# Designing a minibinder for a NUDIX hydrolase

The target is a NUDIX hydrolase from Coriobacteriia: ATEQAAGTSGKRTSDAVSIVPITRDGNLVLIREFRYPLNSWVVGLPAGLVEPGEDLAVAVDRELREETGYGLRTDIPEGAVELLPQAGHSSTGMSDESVQTVFAQVEKDEAAHPEHGELIEVFTLPLREVPRFLKQNPLPLGTRLQLVLEIFARNAK

The starting binder is: DEDEEAERDPIRFRMRILYVAAMLAIERLLEEAEESGDEEDREEEQEALPRIGARVYDRFKEAVGSDASAEELEERLRAFRADVREELEELQ

Here is the predicted structure of the unmutated complex.
């Protein structure tokens, strides 16, 4: 049996994660999702919950496969998932939950059968095309994704 | 020459990913500092975080910098990661 605390085991790993998935060839794996409250498609990052007691890399791999059909690479010496120290608070005021952003090095799993409906579309964006995408994309971007893209664009060289 | 650069590009790409991840972490900490009700904490982080960003950038440029073997680049990546993590952990 594992120890449980108020807020359950894995409280620092039981929060929501947003995933920045990057392929070996330098492509971001992104989603378009239709949002009924906005009556619009929105471009965003794959995201999900880390279950209590679940290892972060296992959760990220599961969410990626379910949403996109991509999975974590196994050939990165330091591991495919990078989670840097982040504050535990979220701007929404959820003190025991936070949305953590992880970077993940990924590859397409040709055997995967993504579990998404007609309201989600997976696409890839080459990093070299990020500046053009920022100028030409007509759809709303999630705030976190926009910041990630702007940082990549500043360092495109 | 061409073969050596092909071997180096994947590692430098991983350095770039780490750098972008670090800059995102710093930007999120700045956002949280701006939202804090404790003005003293807000001022301390708003002064420190840009300096940390500059140090992270310098370390990134040093890691990418010159021609090196794949083994040397892997060592630089490990050192860069350790430096980034130390900087961000001291802010916790």
């Amino acid at each position: 049996a594992t120890e449980q605390a108020a807020g359950t085991s894995g409280k620092r790993t039981s929060d929501a994660v947003s995933i920045v998935p990057i392929t070996r060839d330098g492509n971001l794996v992104l989603i378009r999702e239709f949002r009924y409250p906005l009556n619009s498609w929105v471009v965003g990052l794959p995201a999900g919950l880390v279950e209590p007691g679940e290892d972060l890399a296992v959760a990220v791999d599961r969410e990626l496969r379910e949403e996109t059909g991509y999975g974590l690479r196994t050939d990165i010496p330091e591991g495919a998932v990078e989670l840097l120290p982040q504050a535990g608070h979220s701007s929404t005021g959820m003190s025991d939950e936070s949305v953590q952003t992880v970077f993940a090095q990924v590859e397409k799993d040709e055997a995967a059968h993504p579990e998404h409906g007609e309201l989600i579309e997976v696409f890839t964006l080459p990093l070299r095309e990020v500046p053009r995408f920022l100028k030409q994309n007509p759809l709303p971007l999630g705030t976190r994704l926009q910041l990630v893209l702007e940082i990549f664009a500043r360092n495109a060289k | 020459d061409e073969d050596e650069e092909a071997e180096r590009d994947p590692i430098r790409f991983r350095m770039r990913i780490l750098y972008v991840a670090a800059m995102l972490a710093i930007e999120r900490l700045l956002e949280e500092a701006e939202e804090s009700g404790d003005e003293e904490d807000r001022e301390e982080e708003q002064e420190a975080l840009p300096r940390i960003g500059a140090r992270v950038y310098d370390r990134f440029k040093e890691a990418v910098g010159s021609d090196a073997s794949a083994e040397e680049l892997e060592e630089r990546l490990r050192a860069f990661r350790a430096d980034v993590r130390e900087e961000l952990e001291e802010l916790q």

All structures and outcomes here are computed predictions, and none has been tested by experiment.

## Helix 1 and its neighbors on helix 3

The first variant, I17→T, changes a binder isoleucine that rests against target I22, F103 and Q105. It ranks far lower than the starting design, which serves as the reference until a variant outranks it. No reliable binding pose emerges, probably because the smaller, polar threonine suits this largely hydrophobic patch poorly.

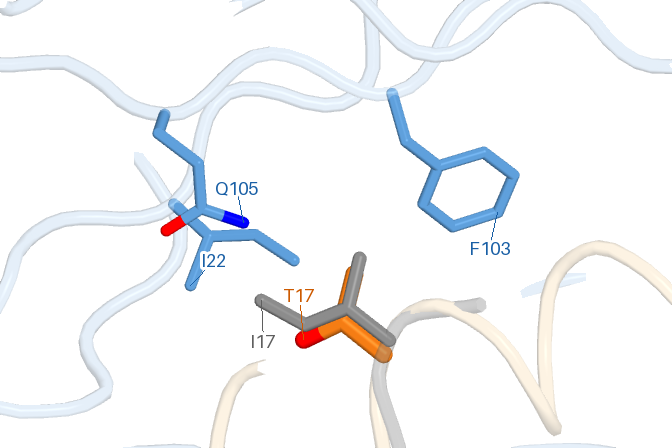
I17→T beside target I22, F103 and Q105, with the old side chain gray, the new one orange and target residues blue. Throughout, dashed lines are the polar contacts of just the one model drawn; the discussion ignores those that don't recur across predictions.

M23→Q replaces a methionine lying against target I151. Predicted affinity is about the same, and the reference stays. Glutamine also reaches I151, suggesting that this contact tolerates a polar tip.

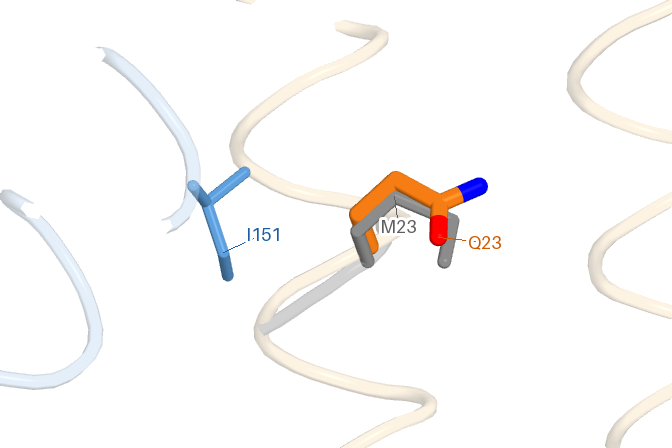
M23→Q with target I151.

In E27→I + E32→A + R81→V, the original glutamates touch target L147 and A87, respectively, and the arginine forms salt bridges with target E78 and E82. The variant ranks far lower and cannot be placed with confidence. Losing the salt bridges may contribute, but no single mutation can be blamed.

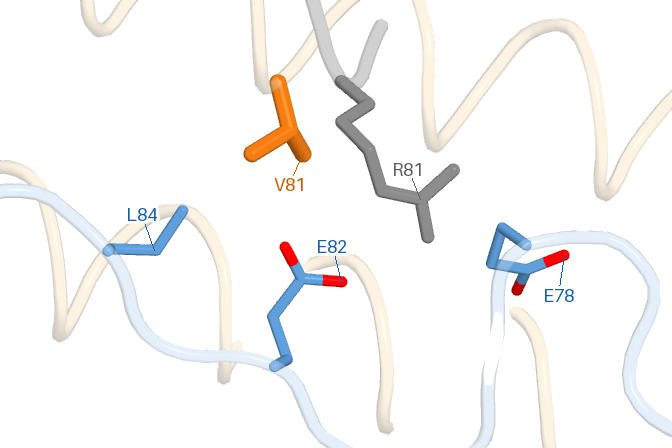
R81→V laid onto the reference pose, with target E78, E82 and L84.

E35→D shortens a glutamate that has no lasting contact with the target. The ranking holds level, so the mutation is left behind. Aspartate finds no steady partner either, although binder A21 now meets target L84.

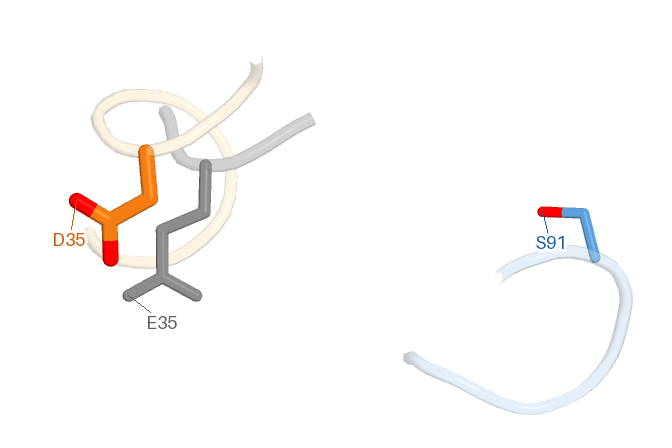
E35→D with target S91.

L18→Y + L24→D + E89→L spans both helices. Binder L18 touches target E82 and L84, L24 nestles among target T101, F103, L147, V148 and I151, and E89 meets target P85. The modelled interface deteriorates sharply. The pose shifts, with Y18 against target L84 and P85, and neither D24 nor L89 in steady contact. Putting a charge into the hydrophobic pocket is a likely cause, though L24→D is not tested alone.

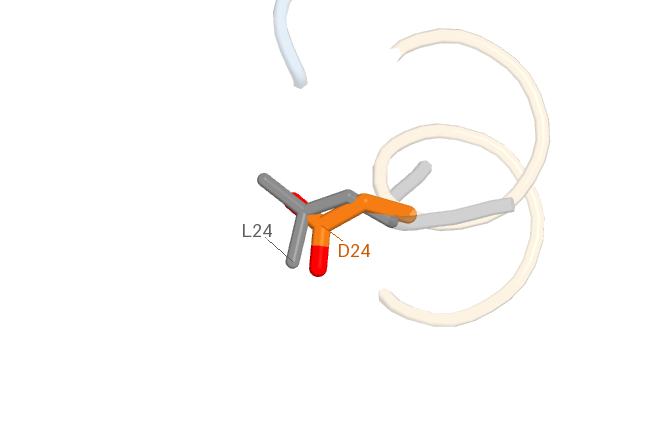
L24→D, with the old binder laid onto the new pose.

R16→M + R28→E + R85→Y replaces three arginines. R16 hydrogen-bonds to the backbone of target N155, and R28 to target Q86, close to the like charge of target R144. R85 pairs with target E82, bonds to the L83 backbone and touches L84. Predicted affinity is essentially unchanged, and the reference stands. M16 meets target F152, E28 forms a salt bridge with R144, and Y85 lies along target L83 to P85, hydrogen-bonding to E82 and the L83 backbone. Gains and losses may cancel.

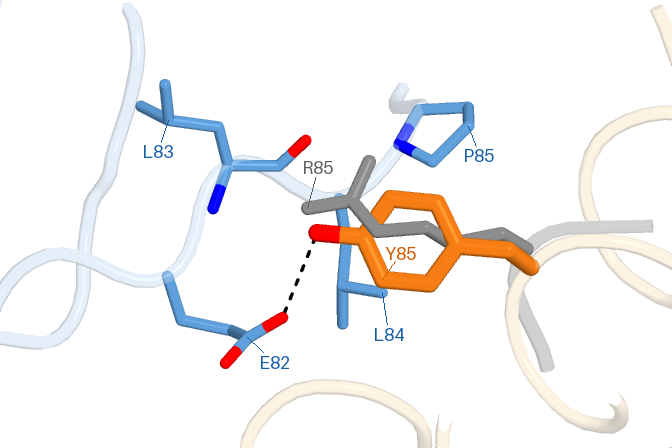
R85→Y with target E82, L83, L84 and P85.

## The N-terminal end of helix 1

P10→D replaces a proline with no steady target partner. The variant ranks higher and becomes the reference. Aspartate forms salt bridges with target R24 and R73, and this charge complementarity probably explains the gain. Nearby, binder I17 trades target Q105 for F152, while binder R14 loses its salt bridge to target E78.

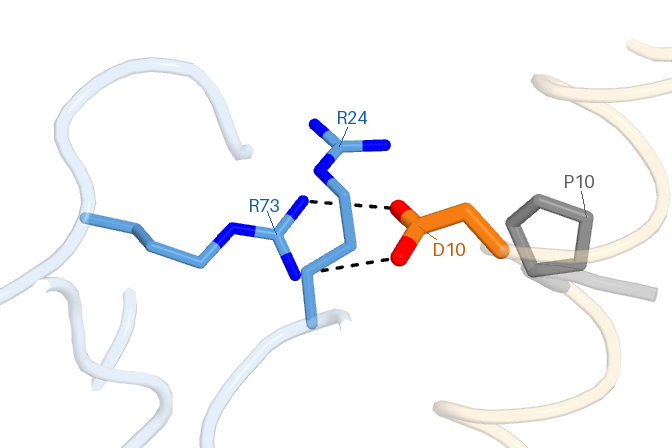
P10→D with target R24 and R73.

On this background comes F13→V + R16→M + D58→A. F13 sits against target I22, G26 and L127, R16 bonds to the target N155 backbone, and D58, on helix 2, makes no stable contact. Predicted affinity is lower. V13 only grazes target I22, T23 and R24, M16 again meets target F152, and A58 stays unengaged. The missing aromatic ring is a plausible cause.

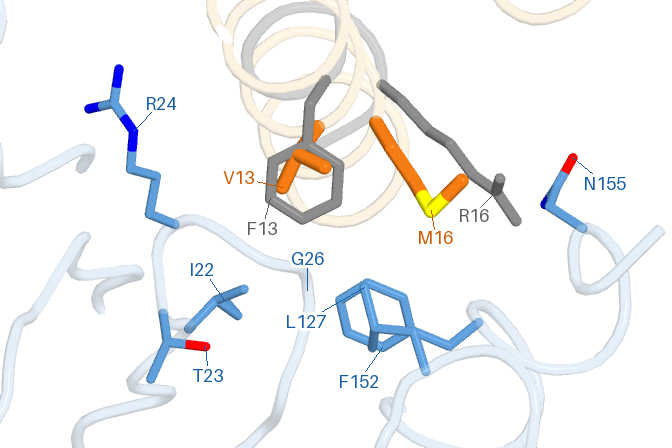
F13→V + R16→M with target residues including I22, G26, L127, F152 and N155.

F13→V alone takes the same ring away from target I22, G26 and L127. It too ranks lower than the reference, so this mutation is enough to cause a drop. Valine keeps only G26 and seems too short to cover the hydrophobic side chains.

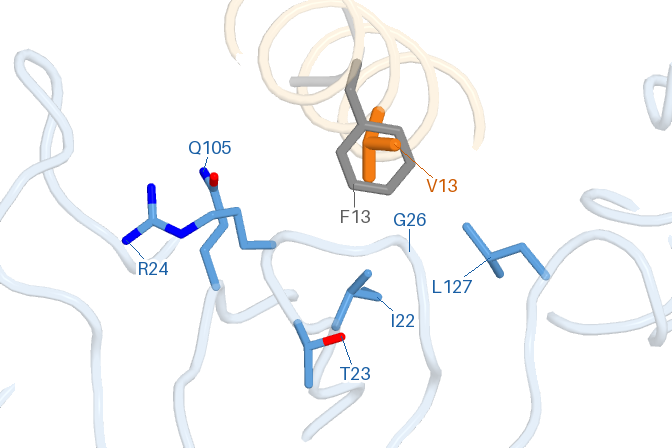
F13→V with target I22, T23, R24, G26, Q105 and L127.

## Along the target loop from E78 to G88

L88→F enlarges a helix 3 leucine that leans on target L84 and P85. The modelled interface is about as good as before, and leucine stays. Phenylalanine has the same partners, so its extra bulk apparently adds little.

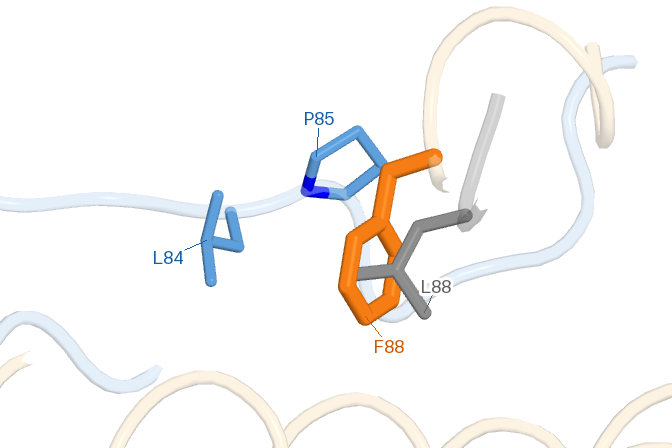
L88→F with target L84 and P85.

L29→I alters a leucine that touches target A87 in the starting design but has no steady contact in the current reference. The variant ranks about the same and is not kept. Isoleucine merely brushes A87, probably too lightly to matter.

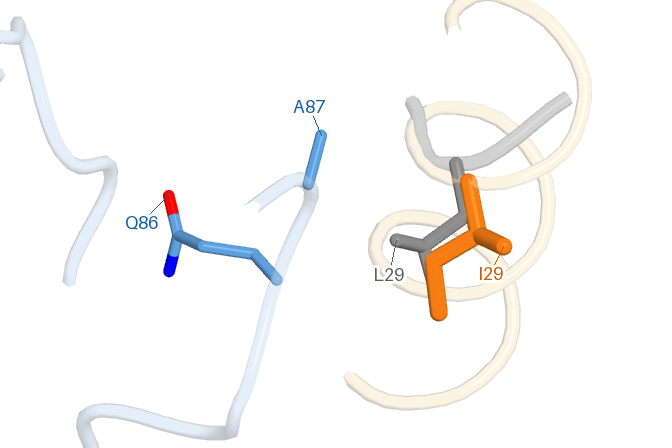
L29→I with target Q86 and A87.

In L18→R + S36→F + R78→E, the original leucine contacts target E82 and L84, the loop serine has no regular partner, and binder R78 forms a salt bridge with target E78. The modelled interface deteriorates. R18 pairs with target E78 and E82 and bonds to the G79 backbone, but gives up L84. F36 skims target H89, and the new glutamate hardly reaches target E78. Lost hydrophobic packing and charge repulsion may outweigh the new salt bridges.

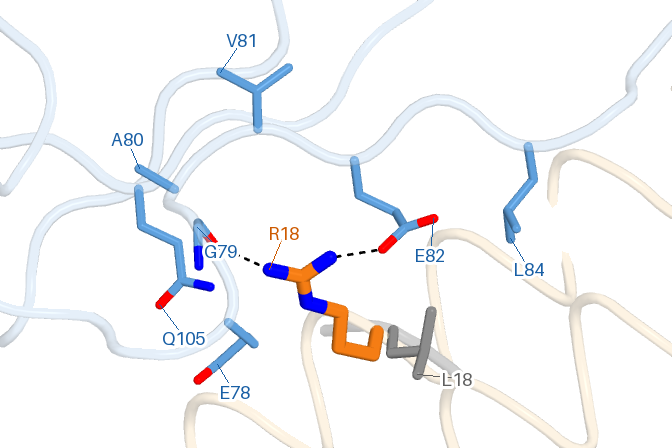
L18→R with target residues including E78, G79, E82 and L84.

## The flanks and ends of helix 1

M23→Q + R28→L + S36→I revisits three positions. In the reference, M23 lightly touches target I151 and S36 has no steady contact. R28 hydrogen-bonds to target Q86, T101 and the V99 backbone, close to target R144. Predicted affinity is higher, and all three mutations enter the reference. Q23 rests on I151 and hydrogen-bonds to target N155, L28 lies against Q86 and R144, and I36 remains unengaged.

The new hydrogen bond and relief of repulsion with R144 may both help. Yet M23→Q alone makes no clear difference in the starting design, nor does the variant containing R28→E, so the credit belongs to the combination.

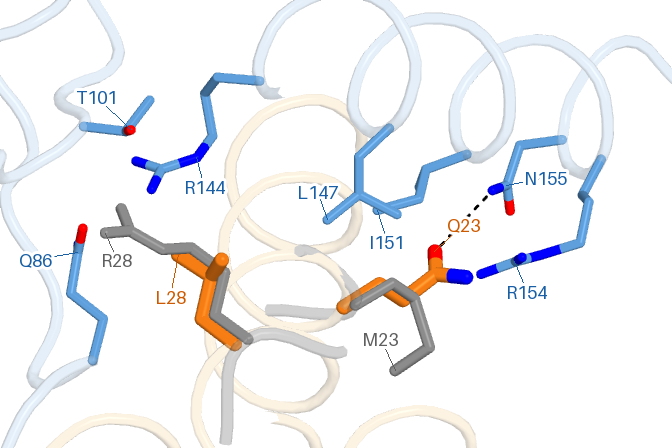
R28→L + M23→Q with target residues including Q86, R144, I151 and N155.

A6→E changes an alanine in faint contact with target R24. The ranking hardly moves, and alanine is retained. Glutamate also just brushes R24, with no salt bridge, which may be why its opposite charge brings no benefit.

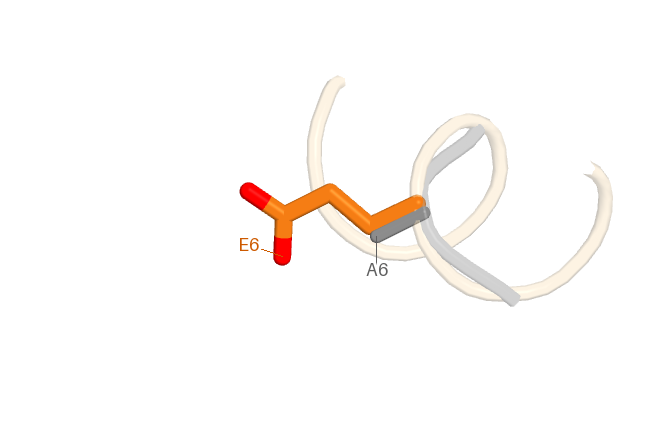
A6→E on the binder.

In E7→L + Y19→A + E32→Y, the original E7 and Y19 graze target R24 and N155, respectively, while E32 touches target A87 and hydrogen-bonds to the G88 backbone. Predicted affinity is far lower, with no dependable pose to show why. Both variants that replace E32 fare this way, hinting that it matters, but each carries other mutations.

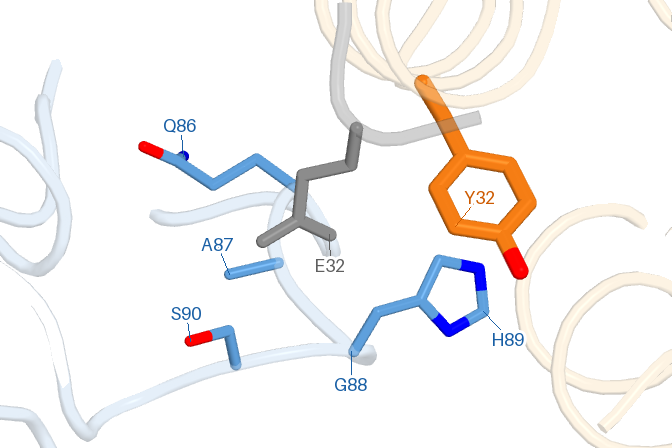
E32→Y laid onto the reference pose, with target Q86, A87, G88, H89 and S90.

## The interface as a whole

The best design carries P10→D + M23→Q + R28→L + S36→I and ranks far higher than the start, with a confidently predicted interface.

Its sequence is: DEDEEAERDDIRFRMRILYVAAQLAIELLLEEAEEIGDEEDREEEQEALPRIGARVYDRFKEAVGSDASAEELEERLRAFRADVREELEELQ

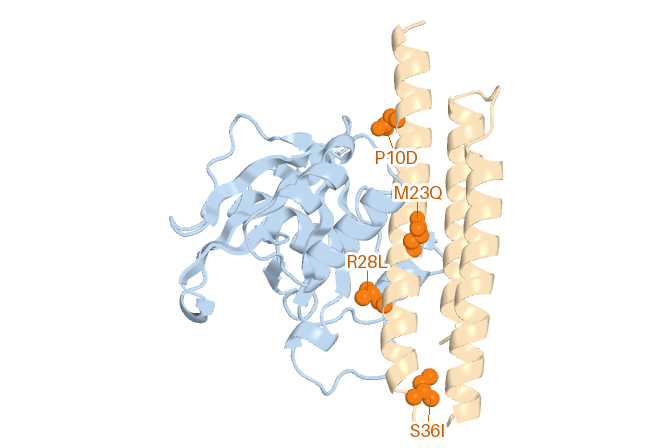
The final complex, with the target pale blue, the binder pale orange and side chains that differ from the start as orange spheres.

The predictions favor a hydrophobic face on binder helix 1: a large ring at 13 against target I22 and L127, isoleucine at 17 against I22 and F103, and leucine at 24 in the pocket around F103, L147 and I151. At the rim, they favor aspartate at binder position 10, facing target R24 and R73. Glutamine at 23 and leucine at 28, near target N155 and R144, are favored as part of a combination.

Along the target loop, the best model keeps binder R78 and R81 opposite the acidic E78 and E82, binder L18 and L88 against L84, and binder E32 at the G88 backbone.

The predictions disfavor shrinking binder F13 or putting a small polar residue at 17. Less directly, since the mutations come in groups, they argue against charges at binder positions 18 and 24 and against replacing E32, R78 or R81. Extra bulk at 88 and the substitutions tried at 6, 29 and 35 offer no predicted gain.